The target is the DUF5655 domain-containing protein from a Flavobacteriales bacterium.

Target sequence: MALVDDWPDVRWEFASGSFMAKVPTTFLRVRPRSRDVQVTFMLDRVVDEFPVTEHIQQSARRVAHAVHVDDPAQVDGQLLNWLREAHALCRR

Starting antibody Fv, with heavy (HC) and light (LC) chains each numbered sequentially: VH: EVQLVESGGGLVQPGGSLRLSCAASGFTFSNGIYHWVRQAPGKGLEWVARINAGTGVIRYADSVKGRFTISADTSKNTAYLQMNSLRAEDTAVYYCARGPAILAFLFPILSYWGQGTLVTVSS VL: DIQMTQSPSSLSASVGDRVTITCRASQDINYGGINFLAWYQQKPGKAPKLLIYWASRLQSGVPSRFSGSGSGTDFTLTISSLQPEDFATYYCQQSYSYPWTFGQGTKVEIK

The two are predicted to dock like this:
Amino acid sequence: MALVDDWPDVRWEFASGSFMAKVPTTFLRVRPRSRDVQVTFMLDRVVDEFPVTEHIQQSARRVAHAVHVDDPAQVDGQLLNWLREAHALCRR
Amino acid sequence: EVQLVESGGGLVQPGGSLRLSCAASGFTFSNGIYHWVRQAPGKGLEWVARINAGTGVIRYADSVKGRFTISADTSKNTAYLQMNSLRAEDTAVYYCARGPAILAFLFPILSYWGQGTLVTVSS
Amino acid sequence: DIQMTQSPSSLSASVGDRVTITCRASQDINYGGINFLAWYQQKPGKAPKLLIYWASRLQSGVPSRFSGSGSGTDFTLTISSLQPEDFATYYCQQSYSYPWTFGQGTKVEIK
């Protein structure tokens, strides 16, 4: 299985219908759903702009953000930049 | 508008070399995984190689390992396939294709394709 | 390597017919509830076009008459009402492991 080719220091776990990426804390969760894929990522700031549909303050320095992907092309561009930021944040 | 354009195909003798290019436009180049997929005349599709333009991670099919080298130049938004020690069985249309580099394990798909470039290896 | 075997190799059908194409993987290509199976359409002289990914998810812009089903090792592409523009060769492809492999193709001809 060619998992985590793109981020060699990331550990993927699958549990309860979700894939979770860890470094060692979870920075990214992916939940496949019937019509889309829910992508949740951790930042230390609030992003309140399209395509983010919701965010939840988890702690003083961690905000969970959700994007719903129904076209693989949506995994490109701005979402990629946010996921890179989340990865960098949570490696510390 | 997004586009992949292959070039560099042609006629070459066995044992010869050829370099294919795949120019990408309308993408953030480093956010993609670029693949070469070939199709011999009248035959099906064969995956050849891929490179993650952001991380540099590379994979090859066994049939081309040691003879072909895939690379990417982000300053030119271009992926390359250097083909050495060419054989008659390498004769094919070579397609460049692109998939997302993030979440690649979930979206290992070829959403975008170029129109292909023909490589003919014969005496 | 994972071998992908399609059936039939070719078929001929009338406009409006329901067409099914099968694809078998030489090993299970499911991980985490996802089947790493895609279907492509290729018309003569053109590059392949992605139709379906994850065995059953329709790519954006693909007509709803196309559908995919199956799990594990056995997969099916269905065209519910064949149209003249559906004349093409169809390929299944696994992306579970490298090297990625395609089925040998199924050529669909319209009377």

Every structure and effect on binding here is a prediction model's presumably reasonable guess, and none has been measured.

## Mutant 1: HC 31 and 54

Aspartate goes in place of both HC Asn31 and HC Gly54. The asparagine rests against target Leu80 and hydrogen-bonds to Arg84, while the glycine has no lasting contact. The mutant ranks far better and becomes the best design so far.

Both aspartates form salt bridges with target Arg84. HC Asp31 also keeps the Leu80 contact and bonds to the backbone of target Gly77. Charge pairing probably outweighs its closeness to the negative target Asp76, though neither change is tested alone here.

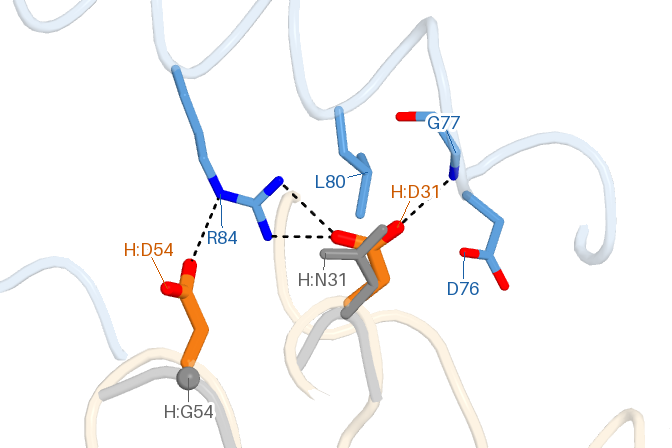
Aspartates in place of HC Asn31 and Gly54 near target Asp76, Gly77, Leu80 and Arg84, with old side chains gray, new ones orange and the target blue. These views use one predicted model apiece and draw its polar contacts as dashes; a bond that most other predictions lack is treated as absent in the text.

## Mutant 2: LC 31

This mutant has tryptophan in place of LC Tyr31, which lies against target Leu3 and Phe19. By the model, it is far less likely to bind.

The larger ring adds target Phe14, but HC Leu103 shifts from target Val30 to Leu28, and contacts with target Asp5 and Asp71 disappear. The extra bulk may unsettle the surrounding loops.

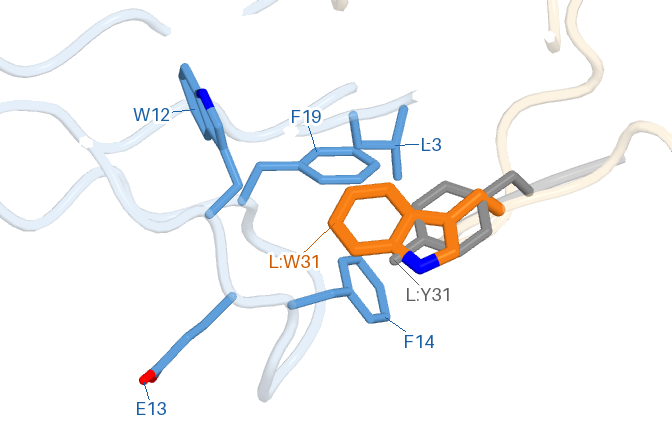
Tryptophan in place of LC Tyr31, with target Leu3, Phe14 and Phe19.

## Mutant 3: LC 30

Serine stands in place of LC Asn30, which has no stable hold on the target. The ranking hardly moves, and asparagine stays. Serine finds no partner either, which likely explains the indifference.

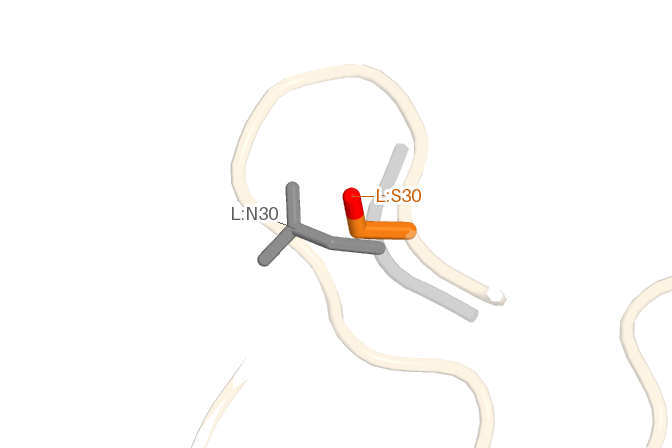
Serine in place of LC Asn30, with no target residue near enough to draw.

## Mutant 4: HC 54

The change is asparagine in place of HC Asp54, a salt-bridge partner of target Arg84. It is expected to reduce affinity sharply.

Asparagine only grazes target Trp7 and Arg84, and the bridge from HC Arg98 to target Asp76 also goes. Since asparagine and aspartate are nearly the same shape, the negative charge appears to be what matters.

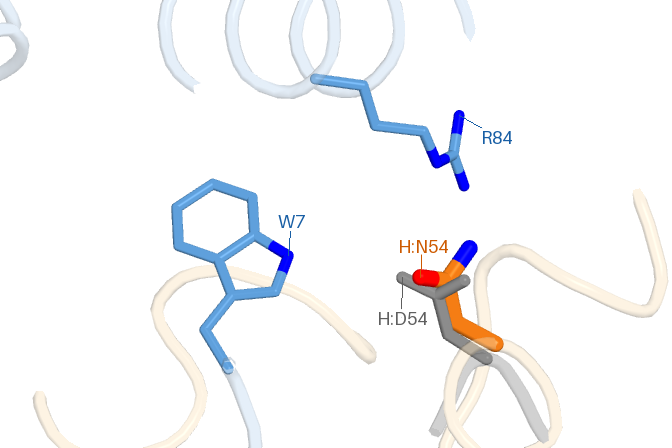
Asparagine in place of HC Asp54, beside target Trp7 and Arg84.

## Mutant 5: HC 27, 101, 102 and 106

The HC receives tryptophan in place of Phe27, aspartate in place of both Ala101 and Ile102, and tyrosine in place of Leu106. Phe27 and Ala101 just brush target Asp76 and Leu80, respectively. Ile102 sits against target Trp7, Leu80, Leu83 and Arg84, and Leu106 against target Phe19 and Val30. The combination ranks far worse.

The model cannot place this mutant reliably, so its contacts are unknown. Putting charge into a largely hydrophobic patch is a plausible cause, but no single change can be blamed.

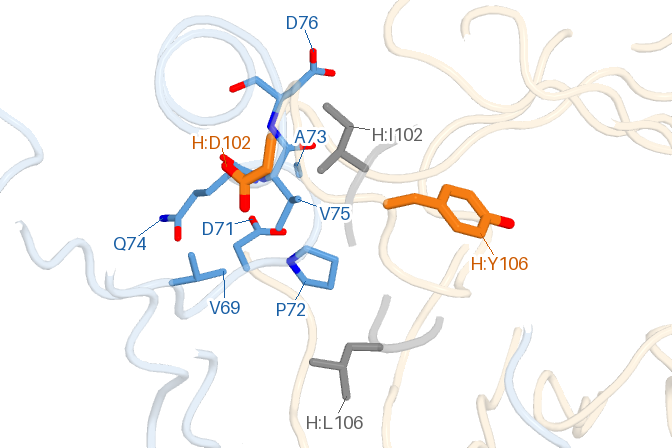
Aspartate in place of HC Ile102 and tyrosine in place of HC Leu106, overlaid on the earlier pose, with target Val69, Pro72, Val75 and Asp76.

## Mutant 6: HC 103 and 105

Aspartate comes in place of HC Leu103, which nestles among target Trp12, Val30, Val39, Val75 and Leu83. Tyrosine comes in place of HC Phe105, which meets target Leu3, Asp5, Trp12 and Phe19. Together they are computed to be strongly unfavorable.

The aspartate makes no lasting contact, and the tyrosine keeps only Trp12. This nonpolar surface probably cannot repay the cost of stripping water from polar groups, though the two effects are not separated.

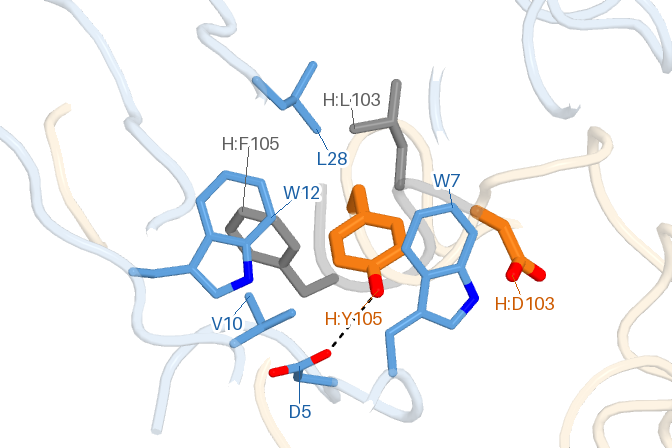
Aspartate in place of HC Leu103 and tyrosine in place of HC Phe105, with the old binder overlaid on the new pose near target Trp7, Trp12 and Leu28.

## Mutant 7: LC 36

Here tyrosine is in place of LC Phe36, which has no steady contact in the best design so far. The mutant ranks worse.

Tyrosine skims target Leu3 and Phe19, while HC Leu103 loses target Trp12 and Val30, and HC Phe105 loses target Asp5. The added hydroxyl may disturb how CDR-H3, the third HC binding loop, is seated.

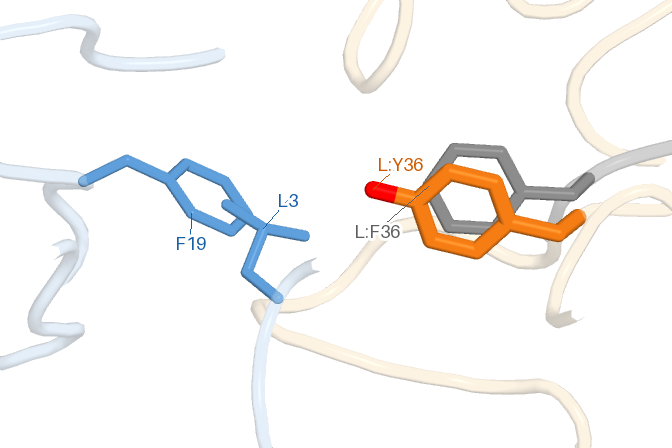
Tyrosine in place of LC Phe36, near target Leu3 and Phe19.

## Mutant 8: HC 102

Valine in place of HC Ile102 shortens the side chain that meets target Trp7, Leu80, Leu83 and Arg84. The model rates this mutant less likely to bind.

Valine keeps the leucines but no longer reaches Trp7 or Arg84, and HC Leu103 and Phe105 lose some packing too. Isoleucine's extra carbon seems to help fill the site.

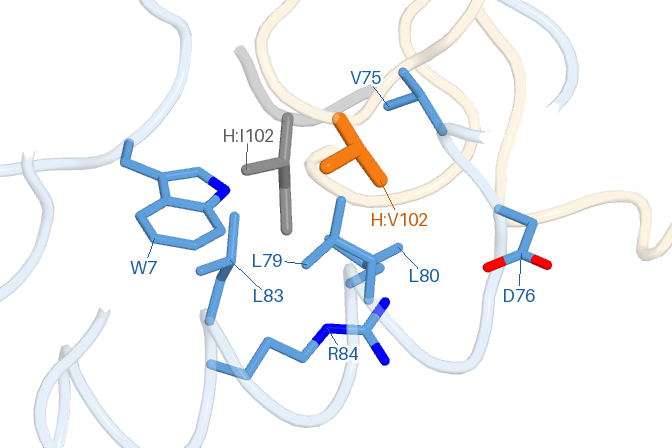
Valine in place of HC Ile102, among target Trp7, Leu80, Leu83 and Arg84.

## Mutant 9: HC 108

Alanine goes in place of HC Pro108, a CDR-H3 residue with no regular target contact. The change is computed to be favorable and is carried forward with the aspartates of mutant 1.

Alanine also stays clear of the target, although LC Ser60 gains a hydrogen bond to target Asp71. Local contacts do not explain the gain. Removing proline's backbone constraint may let the loop settle better.

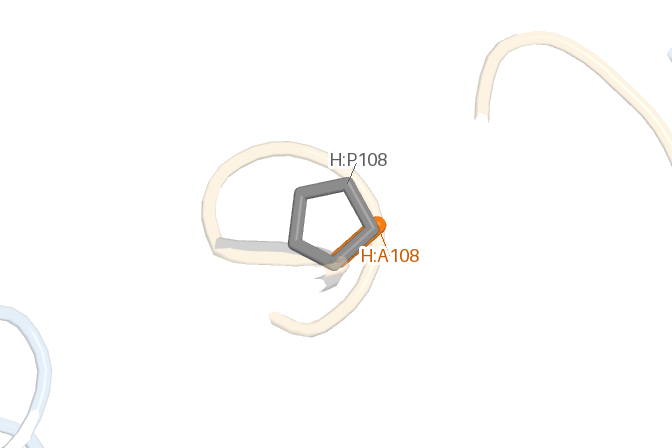
Alanine in place of HC Pro108, with no target residue close enough to show.

## Mutant 10: LC 98

This mutant carries phenylalanine in place of LC Tyr98, which at this stage has no consistent target partner. Predicted affinity is essentially unchanged, so tyrosine remains.

Phenylalanine touches target Val4, while the bond from LC Ser60 to target Asp71 is lost. These effects may cancel, or both may be minor.

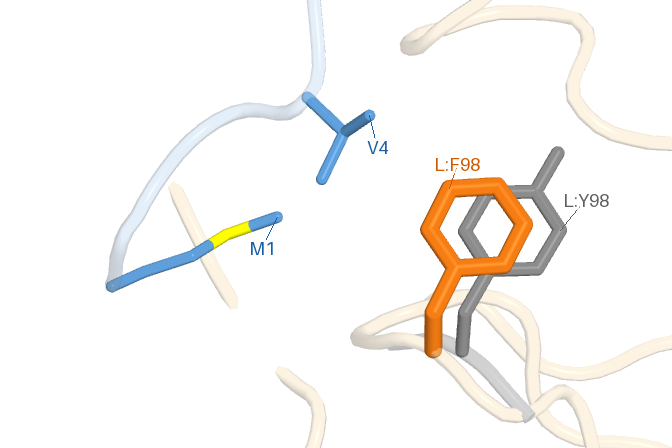
Phenylalanine in place of LC Tyr98, near target Met1 and Val4.

## Mutant 11: HC 99, 109 and 111, LC 96

The HC takes asparagine in place of Gly99, leucine in place of Ile109 and glutamine in place of Ser111, and the LC takes tryptophan in place of Tyr96. Gly99 has no steady contact, Ile109 leans on target Pro72, Ser111 grazes that proline, and Tyr96 grazes target Met1. The set is expected to enhance affinity and becomes the best design so far.

HC Gln111 lies against target Pro72 and Ala73, hydrogen-bonding to Asp71 and the Ala73 backbone. LC Trp96 settles onto target Met1. HC Leu109 keeps the proline contact, HC Asn99 makes none, and LC Arg57 loses a bond to the backbone of target Asp36. The longer reach of glutamine and tryptophan plausibly helps, but the credit belongs to the group.

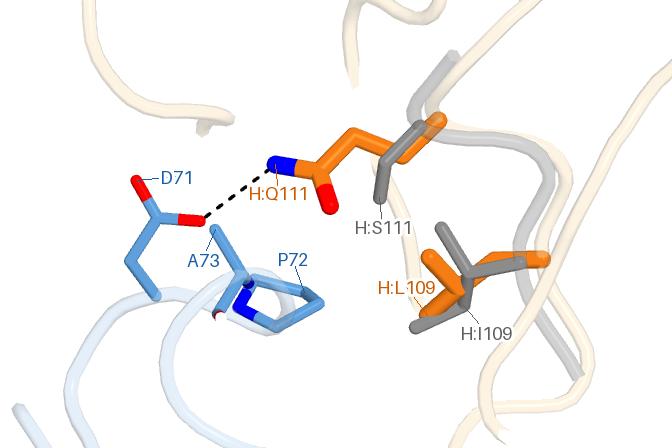
Glutamine in place of HC Ser111 and leucine in place of HC Ile109, with target Asp71, Pro72 and Ala73.

## Mutant 12: HC 30, 54 and 102, LC 60

The changes are aspartate in place of HC Ser30, asparagine in place of HC Asp54, leucine in place of HC Ile102 and threonine in place of LC Ser60. The Ser30 backbone and Asp54 engage target Arg84, Ile102 fills its hydrophobic site, and Ser60 bonds to target Asp71. The result ranks far worse.

HC Asp30 has no firm contact, HC Asn54 loses the salt bridge, and HC Leu102 misses target Leu83. Threonine preserves the Asp71 bond. Given mutant 4, the lost charge at HC 54 could be explanation enough.

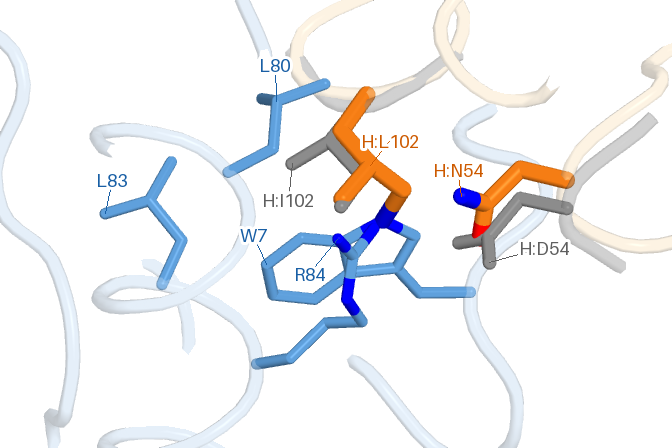
Leucine in place of HC Ile102 and asparagine in place of HC Asp54, with target Trp7, Leu80, Leu83 and Arg84.

## Mutant 13: HC 55 and 98, LC 31 and 53

Serine goes in place of HC Thr55, isoleucine in place of HC Arg98, and leucine in place of both LC Tyr31 and Tyr53. Thr55 touches target Asp6, and Arg98 pairs with target Asp76. Tyr31 covers target Met1, Leu3, Phe14 and Phe19, and Tyr53 meets target Pro72. Binding becomes much less likely, by the model.

Serine keeps its contact, but the Asp76 salt bridge vanishes, LC Leu31 misses Phe14, and LC Leu53 scarcely reaches the target. Losing the charge pair and the aromatic packing may both contribute.

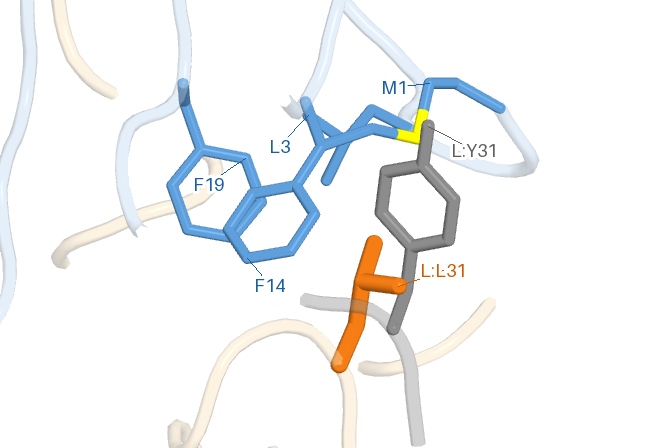
Leucine in place of LC Tyr31, with target Met1, Leu3, Phe14 and Phe19.

## Mutant 14: HC 55

Valine stands in place of HC Thr55, which rests on target Asp6. The mutant ranks about level with the best design so far and is not kept. Similarly shaped valine makes the same contact, suggesting that the hydroxyl matters little.

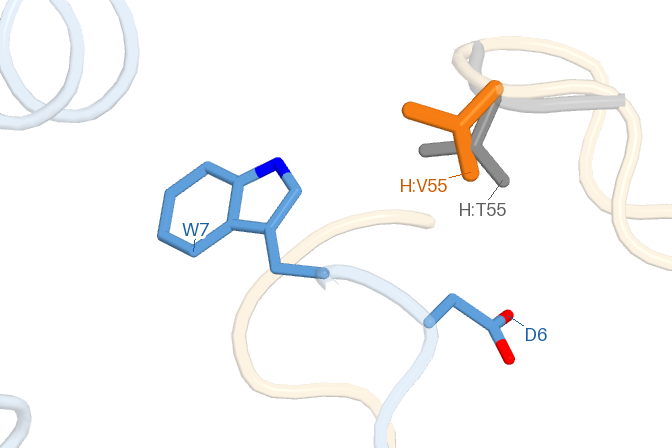
Valine in place of HC Thr55, beside target Asp6 and Trp7.

## Mutant 15: HC 30, 52, 54 and 105

The HC has alanine in place of Ser30, lysine in place of Asn52, tyrosine in place of Asp54 and valine in place of Phe105. Ser30 and Asp54 hold target Arg84, Asn52 bonds to target Asp6, and Phe105 contacts target Leu3, Trp12 and Phe19. These changes are computed to be highly unfavorable.

Lysine forms a salt bridge with Asp6, but HC Arg50 loses its own. Alanine and tyrosine merely brush Arg84, and valine falls short of Phe19. The weakened hold on Arg84 and the missing ring are likely contributors.

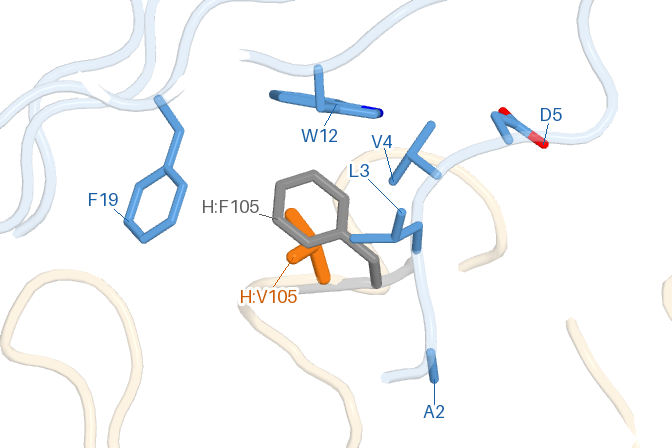
Valine in place of HC Phe105, with target Leu3, Trp12 and Phe19.

## The overall best design

Mutant 11, which includes the changes from mutants 1 and 9, is the overall best. It ranks far better than the start, and its interface is predicted with confidence.

Final sequence: VH: EVQLVESGGGLVQPGGSLRLSCAASGFTFSDGIYHWVRQAPGKGLEWVARINADTGVIRYADSVKGRFTISADTSKNTAYLQMNSLRAEDTAVYYCARNPAILAFLFALLQYWGQGTLVTVSS VL: DIQMTQSPSSLSASVGDRVTITCRASQDINYGGINFLAWYQQKPGKAPKLLIYWASRLQSGVPSRFSGSGSGTDFTLTISSLQPEDFATYYCQQSWSYPWTFGQGTKVEIK

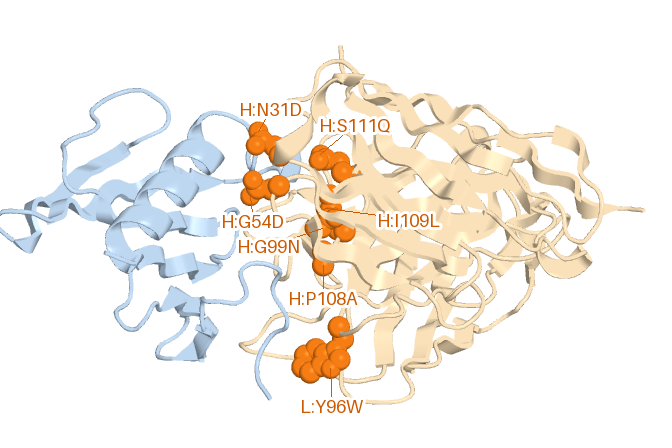
The final complex, with the target pale blue, the binder pale orange and side chains that differ from the start as orange spheres.

The predictions favor a hydrophobic CDR-H3 at the center: HC Ile102 against target Trp7, Leu80 and Leu83, HC Leu103 against Trp12, Val30 and Val75, and HC Phe105 against Leu3, Trp12 and Phe19. Beside it, they prefer tyrosine at LC 31 and phenylalanine at LC 36.

Around this core, they favor complementary charges, with HC Asp31 and Asp54 facing target Arg84, HC Arg98 facing Asp76, and HC Arg50 facing Asp6. Alanine is preferred to proline at HC 108. HC Gln111 and LC Trp96 add contacts, though they are supported only as part of a group.

LC 30, LC 98 and HC 55 appear to tolerate conservative changes. The predictions argue against neutralizing HC Asp54, shortening HC Ile102 or enlarging LC 31 or 36, and, from combined changes only, against putting charge into the hydrophobic core.